# Editing a nanobody against a zeta toxin domain-containing protein

Target, a zeta toxin domain-containing protein from a Planctomycetota bacterium: MNTVFMTIGFSGSGKSTYAKEYVKYHPDTRIVSPDAFRTMFNGEYKYLPEMDDVITQSTFDAAENLLQAGYNVIIDCGNLTKADDRRGKWKNLHADKFVAFLMPTHKPVDWYVKRRKRKPHRKMDLVTLVETEMRAFEPPTLDEFDEIVRIK

Starting nanobody, numbered sequentially along the chain: QVQLQESGGGLVQAGSSLRLACAATGSDFSSLIMGWYRQAPGKQRGMVAIITTSGSTDYADSVKGRFTISRDNAKNTVYLQMNSLKPEDTATYYCHARERGTNPGGRRLERYWGQGTQVTVSS

A model of the two together, with the target as the first chain:
Amino acid sequence: MNTVFMTIGFSGSGKSTYAKEYVKYHPDTRIVSPDAFRTMFNGEYKYLPEMDDVITQSTFDAAENLLQAGYNVIIDCGNLTKADDRRGKWKNLHADKFVAFLMPTHKPVDWYVKRRKRKPHRKMDLVTLVETEMRAFEPPTLDEFDEIVRIK
Amino acid sequence: QVQLQESGGGLVQAGSSLRLACAATGSDFSSLIMGWYRQAPGKQRGMVAIITTSGSTDYADSVKGRFTISRDNAKNTVYLQMNSLKPEDTATYYCHARERGTNPGGRRLERYWGQGTQVTVSS
């Protein structure tokens, strides 16, 4: 049973921590991450909007390669909106099952901001980022996923 | 378009067995991933069992060892054999179908639900 897992959650909600913990106990499961590709391609973490299509395609292709090799795959990113060019694009992966790992979504903004340690952004502070994510958030549904795992 | 019709629900005592059936029409059944979901009052709908086109199965932890999903492609029907029923299994049970993703780059994959059948397990 080949499974695609999607982390769903705001910046600072613990998506990558959960994914890393998950694969420690599930050796049949591997992680792909757009942010890991950004770090790899740029030599350090750098968000360059003109790279978004390349980063997305690289993440998709890595996930497909892992699925073909018999692994389950966690797509580790925010996955906050369901449009076909957002989290909807991952449903085109060749998998038998799609599962959401839904991080806590009902914490105050400062809970998320305190949990995130990053270099300062040029223009957008972390409060504004999290508030924007909260406004855009579309909860996962069983029309999208076979199972929704609500992480506490 | 796929239409799904569940049957086999009812009121039973704890420890009893039931077998649910779901007949599918309107698509090539052998190409569908089939499943059973359930929803108790005040709870969210959740996965019970899934069976792939190749016959691989997966189950919710709460039903493993008690429930068995199976399919009969000649009859376009998926079954859920429910043994050792508990009051906690009381729910509306829904048949679910979807296409397996087969084409990277964008085919829409439809999901379908039945109307549901009630299973009530009395202590």

All structures and binding effects here come from computation, not from measurement.

## Design 1: R100I/T102E

Both edits are in the binder's CDR3, where R100 forms a salt bridge with target D96 and the backbone of T102 hydrogen-bonds to target H94. Adding R100I/T102E should make predicted binding far weaker. No reliable pose emerges. Removing a positive charge and adding a negative one near a target aspartate may be the problem. The starting sequence remains the incumbent, the best design so far.

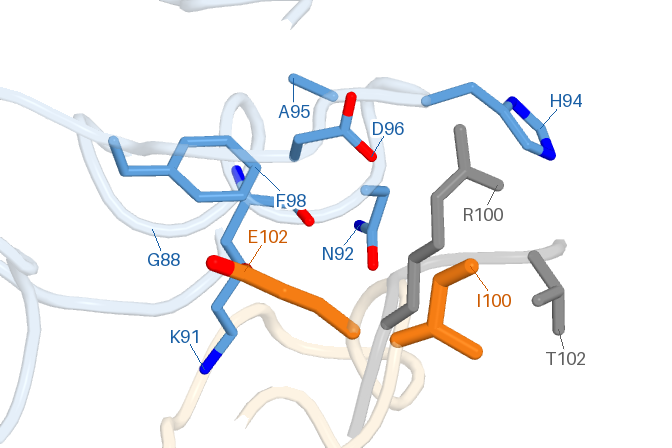
R100I/T102E overlaid on the starting pose near target H94 and D96, with old side chains gray, new ones orange and target residues blue. Throughout, dashed lines are the polar contacts of just the one model drawn; some don't hold up in repeat predictions, and the text doesn't count them.

## Design 2: T102S

This edit removes a methyl group from binder T102, whose backbone bonds to target H94. Predicted binding verdict: greatly worsened, so the incumbent stays. The variant has no dependable placement on the target. Serine could make the same backbone bond, so the contacts don't explain this result.

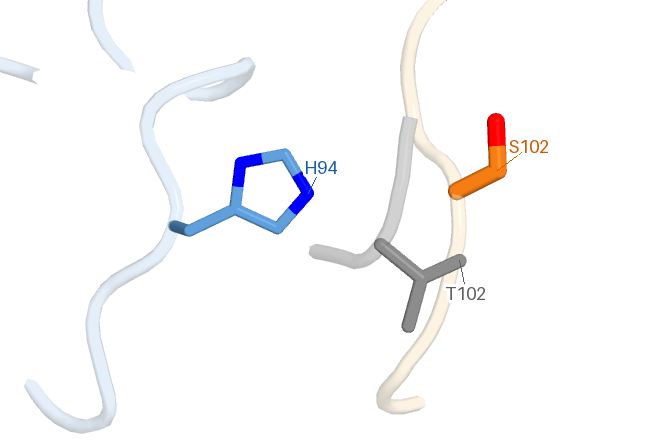
T102S overlaid on the starting pose beside target H94.

## Design 3: T53P/T57S/R98K/T102S

In the binder's CDR2, T53 has no consistent contact and T57 grazes target M1. In CDR3, R98 bonds to the backbone of target D96 and pairs with target D146, while T102 bonds to target H94. Computed outcome: these edits greatly stabilize the complex, and all four enter the new incumbent.

Binder K98 keeps both of the arginine's interactions, P53 and S57 contribute little directly, and S102 lets go of target H94. Elsewhere, binder M47 now rests against target K97, binder S56 bonds to the backbone of target M1, and binder R100 packs against target D96. The binder may be seating more snugly, though no single edit can be credited. Notice that T102S, damaging alone, is tolerated in this company.

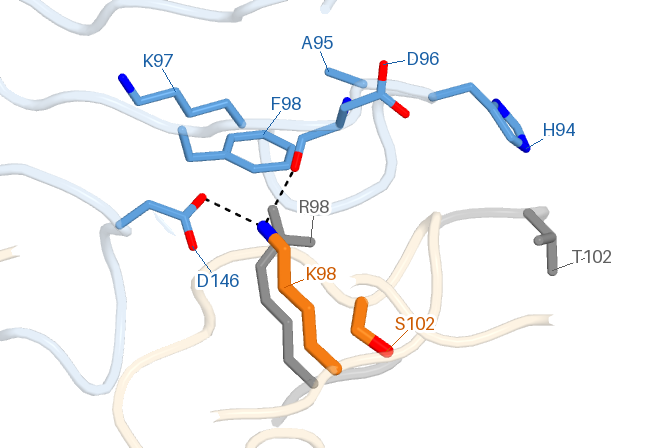
R98K and T102S with target H94, D96 and D146.

## Design 4: G105H/G106R

Neither of these CDR3 glycines makes a lasting contact with the target. With G105H/G106R, the binder is predicted to bind far less avidly, and the edits are dropped. No convincing complex forms. Glycine allows backbone angles that other residues resist, so the loop may need that freedom, or simply lack room for two large side chains.

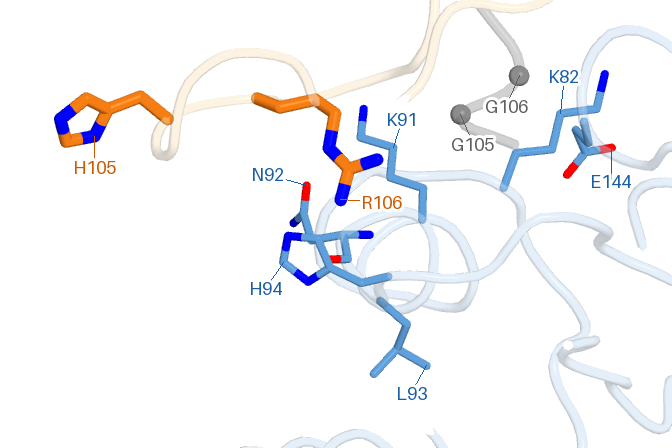
G105H/G106R overlaid on the incumbent's pose near target K91, N92 and H94.

## Design 5: K98H/N103W

Binder K98 links the target's D96 backbone and D146 side chain, while binder N103 only brushes target N92. Adding K98H/N103W is expected to make binding much weaker, so the incumbent holds. The new pose is uncertain. Histidine is shorter than lysine and mostly neutral, which probably costs the salt bridge, and tryptophan may also crowd the loop.

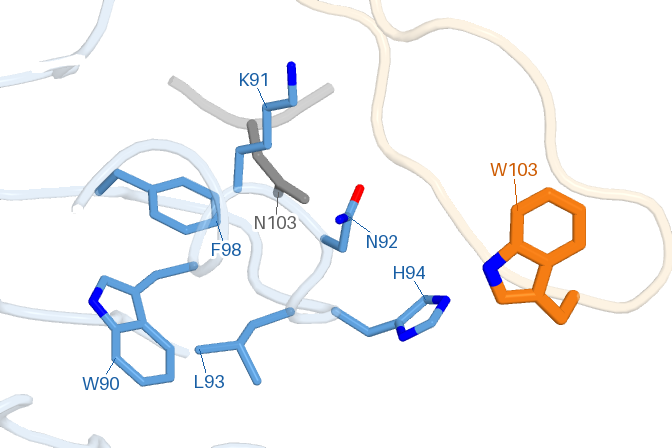
N103W overlaid on the incumbent's pose near target K91, N92 and H94.

## Design 6: G101S/P104R

In CDR3, G101 lightly touches target K91 and A95, and P104 has no regular partner. Predicted binding verdict: improved, and both edits join the incumbent.

Binder S101 hydrogen-bonds to the backbone of target L93 and A95 and sits against target F98. Binder R104 makes no consistent contact, but its neighbor N103 gains packing with target F60 and a backbone-to-backbone bond with target N92. A small polar side chain plausibly suits this stretch of target backbone, although removing the proline could also help the loop settle.

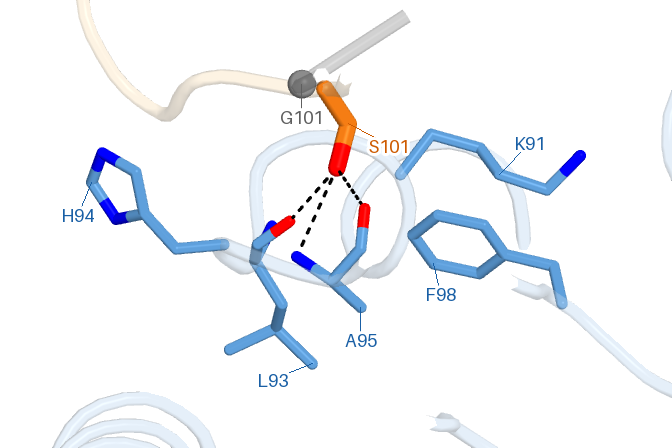
G101S with target L93, A95 and F98.

## Design 7: S101M/G106F

Binder S101 bonds to the backbone of target L93 and A95, and binder G106 just reaches target N92. Modelled outcome of S101M/G106F: it strongly destabilizes the complex and is not kept. There is no trustworthy pose to inspect. Methionine lacks serine's hydroxyl, and both edits add hydrophobic bulk where space may be short.

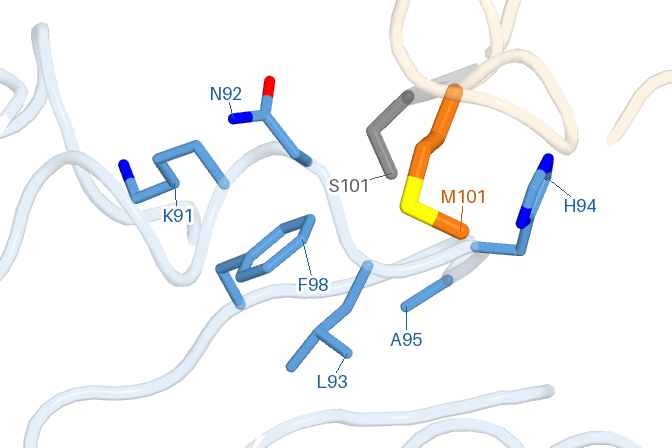
S101M overlaid on the incumbent's pose near target L93, A95 and F98.

## Design 8: I33L/T52R/S57F/S101Y

These edits span all three CDRs. Binder I33 and T52 lie against target D96, with T52 also meeting target M1. Binder S57 skims that methionine, and binder S101 engages target L93, A95 and F98. With these edits, the binder is expected to bind far less avidly, leaving the incumbent in place. No clear pose results. Three small residues become large at once, so crowding is a reasonable guess.

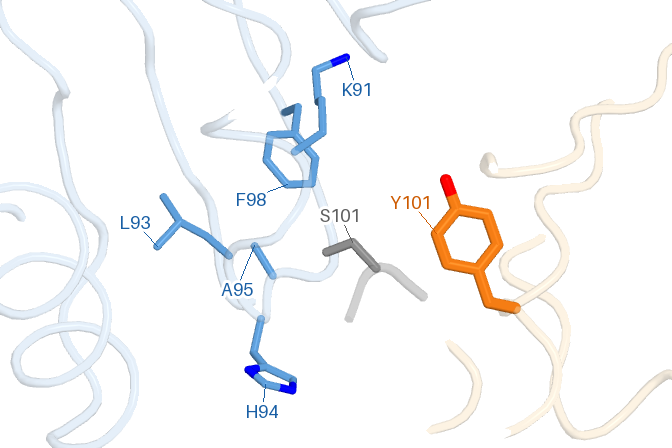
S101Y overlaid on the incumbent's pose near target L93, A95 and F98.

## Design 9: S56G/S57T/N103D/R104T

Binder S56 bonds to the backbone of target M1, which binder S57 grazes. Binder N103 nestles against target F60, N92 and H94 and hydrogen-bonds to target E64, while binder R104 has no fixed partner. Adding these edits should make predicted binding far weaker, so none is retained. The pose is unresolved. Aspartate at binder position 103 would likely repel target E64, and glycine at 56 has no hydroxyl to offer.

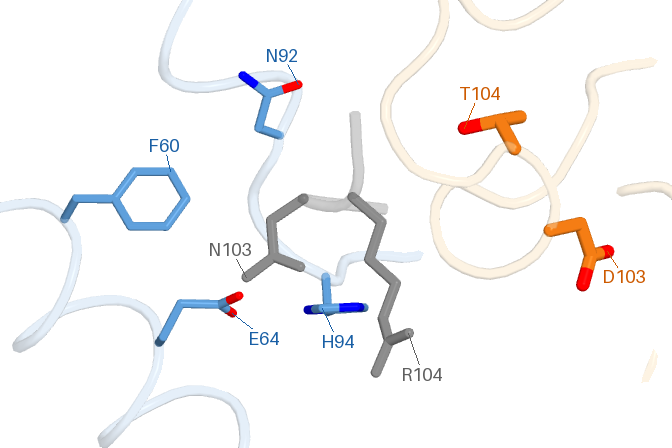
N103D and R104T overlaid on the incumbent's pose near target F60, E64, N92 and H94.

## Design 10: S56R/D58G/N103A/R111H

Binder S56 bonds to target M1, and binder N103 to target E64 and N92. Binder D58 forms a salt bridge with target K97, and binder R111 forms one with target D146 while bonding to the backbone of target D143. Computed binding verdict: sharply worsened, and the incumbent stands. The variant cannot be placed with confidence. Losing two salt bridges is a plausible cause, but the four effects can't be separated.

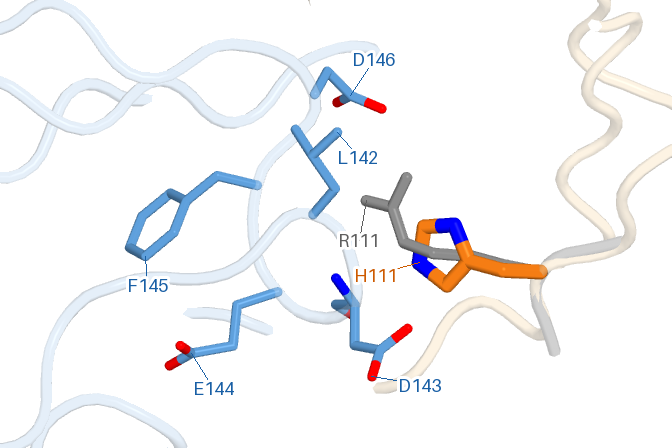
R111H overlaid on the incumbent's pose near target D143 and D146.

## Design 11: R100N/G106H

Binder R100 lies along target A95 and D96, pairing with the aspartate's charge, and binder G106 brushes target N92. Predicted outcome of R100N/G106H: it greatly destabilizes the complex and is discarded. No firm pose is found. Asparagine has neither arginine's reach nor its charge, and replacing the glycine may strain the loop too.

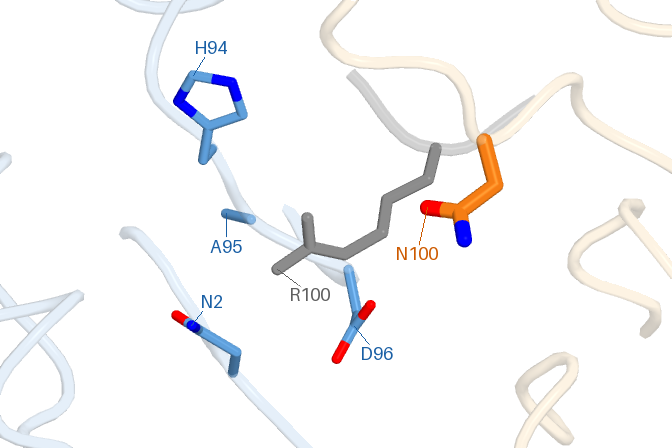
R100N overlaid on the incumbent's pose near target A95 and D96.

## Design 12: H96Y

Binder H96, at the base of CDR3, makes only glancing contact with target D146. With H96Y, the binder is predicted to bind much less avidly, so the histidine stays. The pose is unreliable, and so faint a contact doesn't explain the loss. Perhaps the larger ring disturbs the foot of the loop.

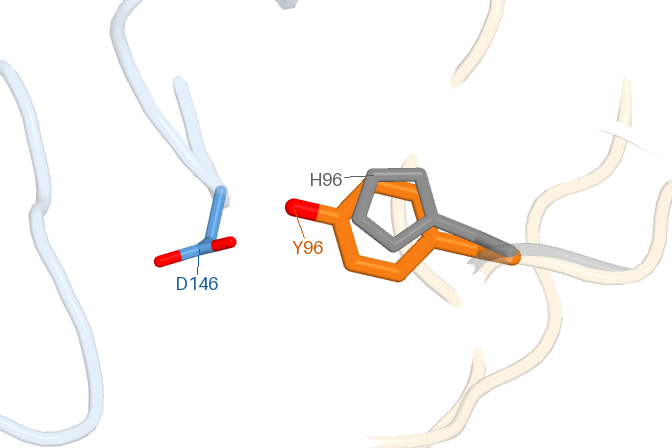
H96Y overlaid on the incumbent's pose beside target D146.

## Design 13: N103L/R111T

Binder N103 hydrogen-bonds to target E64 and N92, and binder R111 holds target D143 and D146. Adding N103L/R111T is expected to weaken binding greatly, and the incumbent is unchanged. No credible pose appears. Leucine's side chain cannot hydrogen-bond and threonine cannot form a salt bridge, so either edit could be responsible.

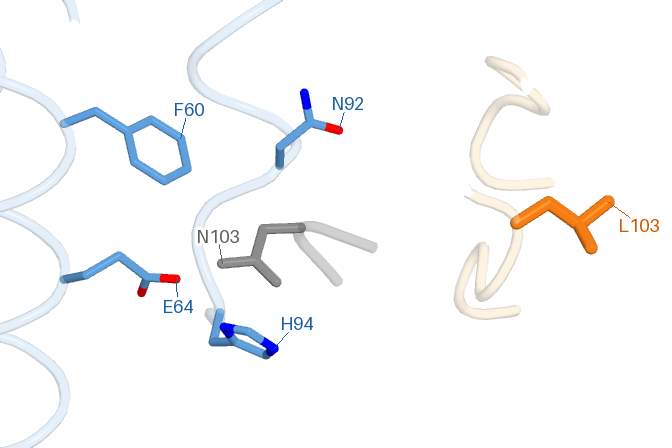
N103L overlaid on the incumbent's pose near target F60, E64, N92 and H94.

## Design 14: R100H

This edit changes only binder R100, which packs against target A95 and forms a salt bridge with target D96. Predicted binding verdict: much worsened, so the arginine is kept.

Binder H100 manages a hydrogen bond to target D96, but the pose shifts. Binder S101 loses its hold on target L93 and F98, and binder N103 leaves target F60. The long arginine seems to help position the rest of the loop.

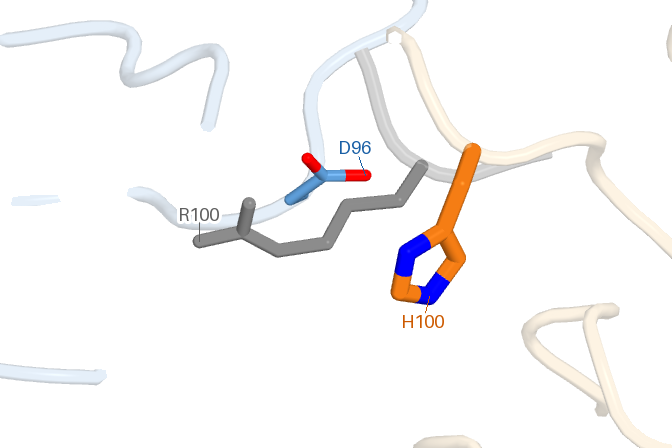
R100H beside target D96, with the incumbent overlaid on the new pose.

## Design 15: L109Y

Binder L109, in CDR3, only grazes target K91. Computed outcome of L109Y: it stabilizes the complex and becomes part of the incumbent.

Binder Y109 packs against target F98 and hydrogen-bonds to the backbone of target A95. A ring tipped with a hydroxyl probably suits this spot because it can do both jobs. Binder I50 also gains contact with target M1. Meanwhile, binder R100 trades its packing and salt bridge for bonds to the backbone of target L93 and A95, suggesting that this particular charge pair is replaceable.

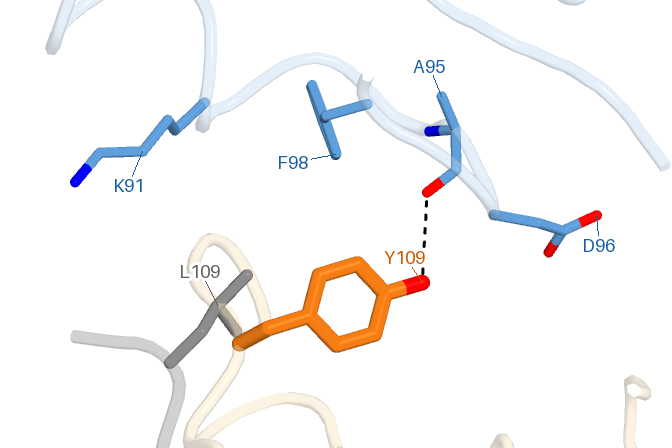
L109Y with target K91, A95, D96 and F98.

## Design 16: D58E/K98Q/R107E/R111K

Binder D58 pairs with target K97, binder K98 and R111 both pair with target D146, and binder R107 leans on target N92. With these edits, the binder is predicted to bind far less avidly, and they are set aside. No dependable pose emerges. K98Q removes a charge facing target D146 and R107E reverses another, while the two conservative edits may upset salt bridge geometry.

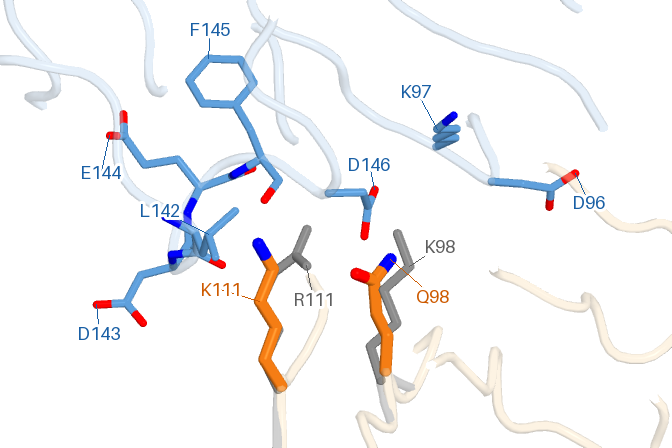
R111K and K98Q overlaid on the incumbent's pose near target D96, D143 and D146.

## Design 17: S56H/S57A/R107I/R108H

Binder S56 bonds to target M1, with binder S57 just touching it, and binder R107 rests on target N92. Binder R108 forms a salt bridge with target D84, bonds to target G88 and N92, and packs against target K91 despite their like charges. Adding these edits should make predicted binding far weaker, so the incumbent remains. The new contacts are uncertain. Losing the network around binder R108 is a likely contributor, though that edit is never tested alone.

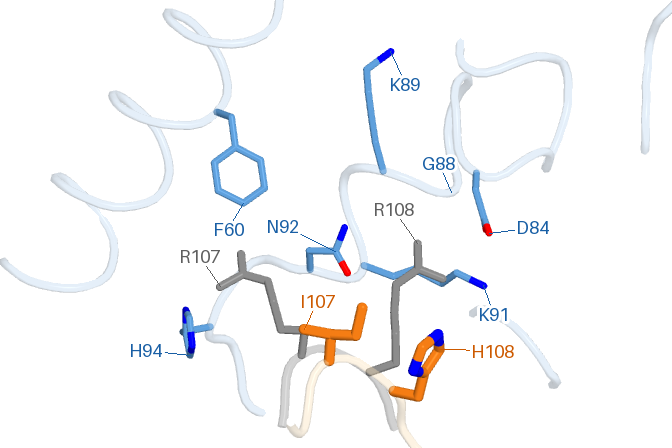
R107I and R108H overlaid on the incumbent's pose near target D84, G88, K91 and N92.

## The resulting binder: T53P/T57S/R98K/G101S/T102S/P104R/L109Y

Design 15 is the best overall, combining its edit with those of designs 3 and 6. Its interface is modelled with confidence, and it is predicted to bind far better than the starting nanobody.

Final sequence: QVQLQESGGGLVQAGSSLRLACAATGSDFSSLIMGWYRQAPGKQRGMVAIITPSGSSDYADSVKGRFTISRDNAKNTVYLQMNSLKPEDTATYYCHAKERSSNRGGRRYERYWGQGTQVTVSS

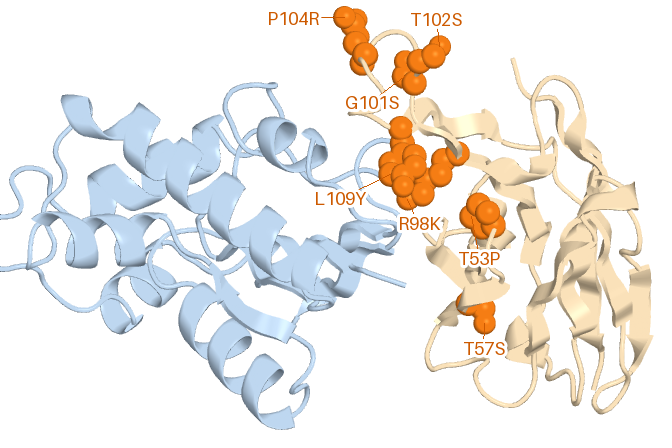
The whole final complex, with the target pale blue, the binder pale orange and side chains that differ from the start as orange spheres.

## What this target wants from a binder

The predictions favor long, positive side chains facing the target's acids: binder K98 and R111 at target D146, and binder R108 at target D84. Arginine makes the same contacts as lysine at position 98. Binder D58 supplies the opposite charge for target K97.

Along the target backbone at L93 and A95, they favor hydrogen bond donors, namely binder R100 and Y109, whose ring also meets target F98. Small polar residues fare best at binder positions 101 and 103, although neither is among the final design's main contacts.

The framework carries part of the modelled interface too. Binder Y37, R45 and W113 surround target L142, binder M47 covers target K97 and E147, and binder Q44 bonds to target R150. In CDR1 and CDR2, the modestly sized I33, I50, T52 and S56 fit around target M1, D96 and K97. None of these is edited alone, so their value is inferred from contacts.

The predictions disfavor shortening binder R100, enlarging binder H96, removing the charges that face target D146, and putting bulk at binder positions 101, 105 or 106. Only the first two rest on single edits. Context matters as well, since T102S is predicted to be very harmful alone yet belongs to the best design.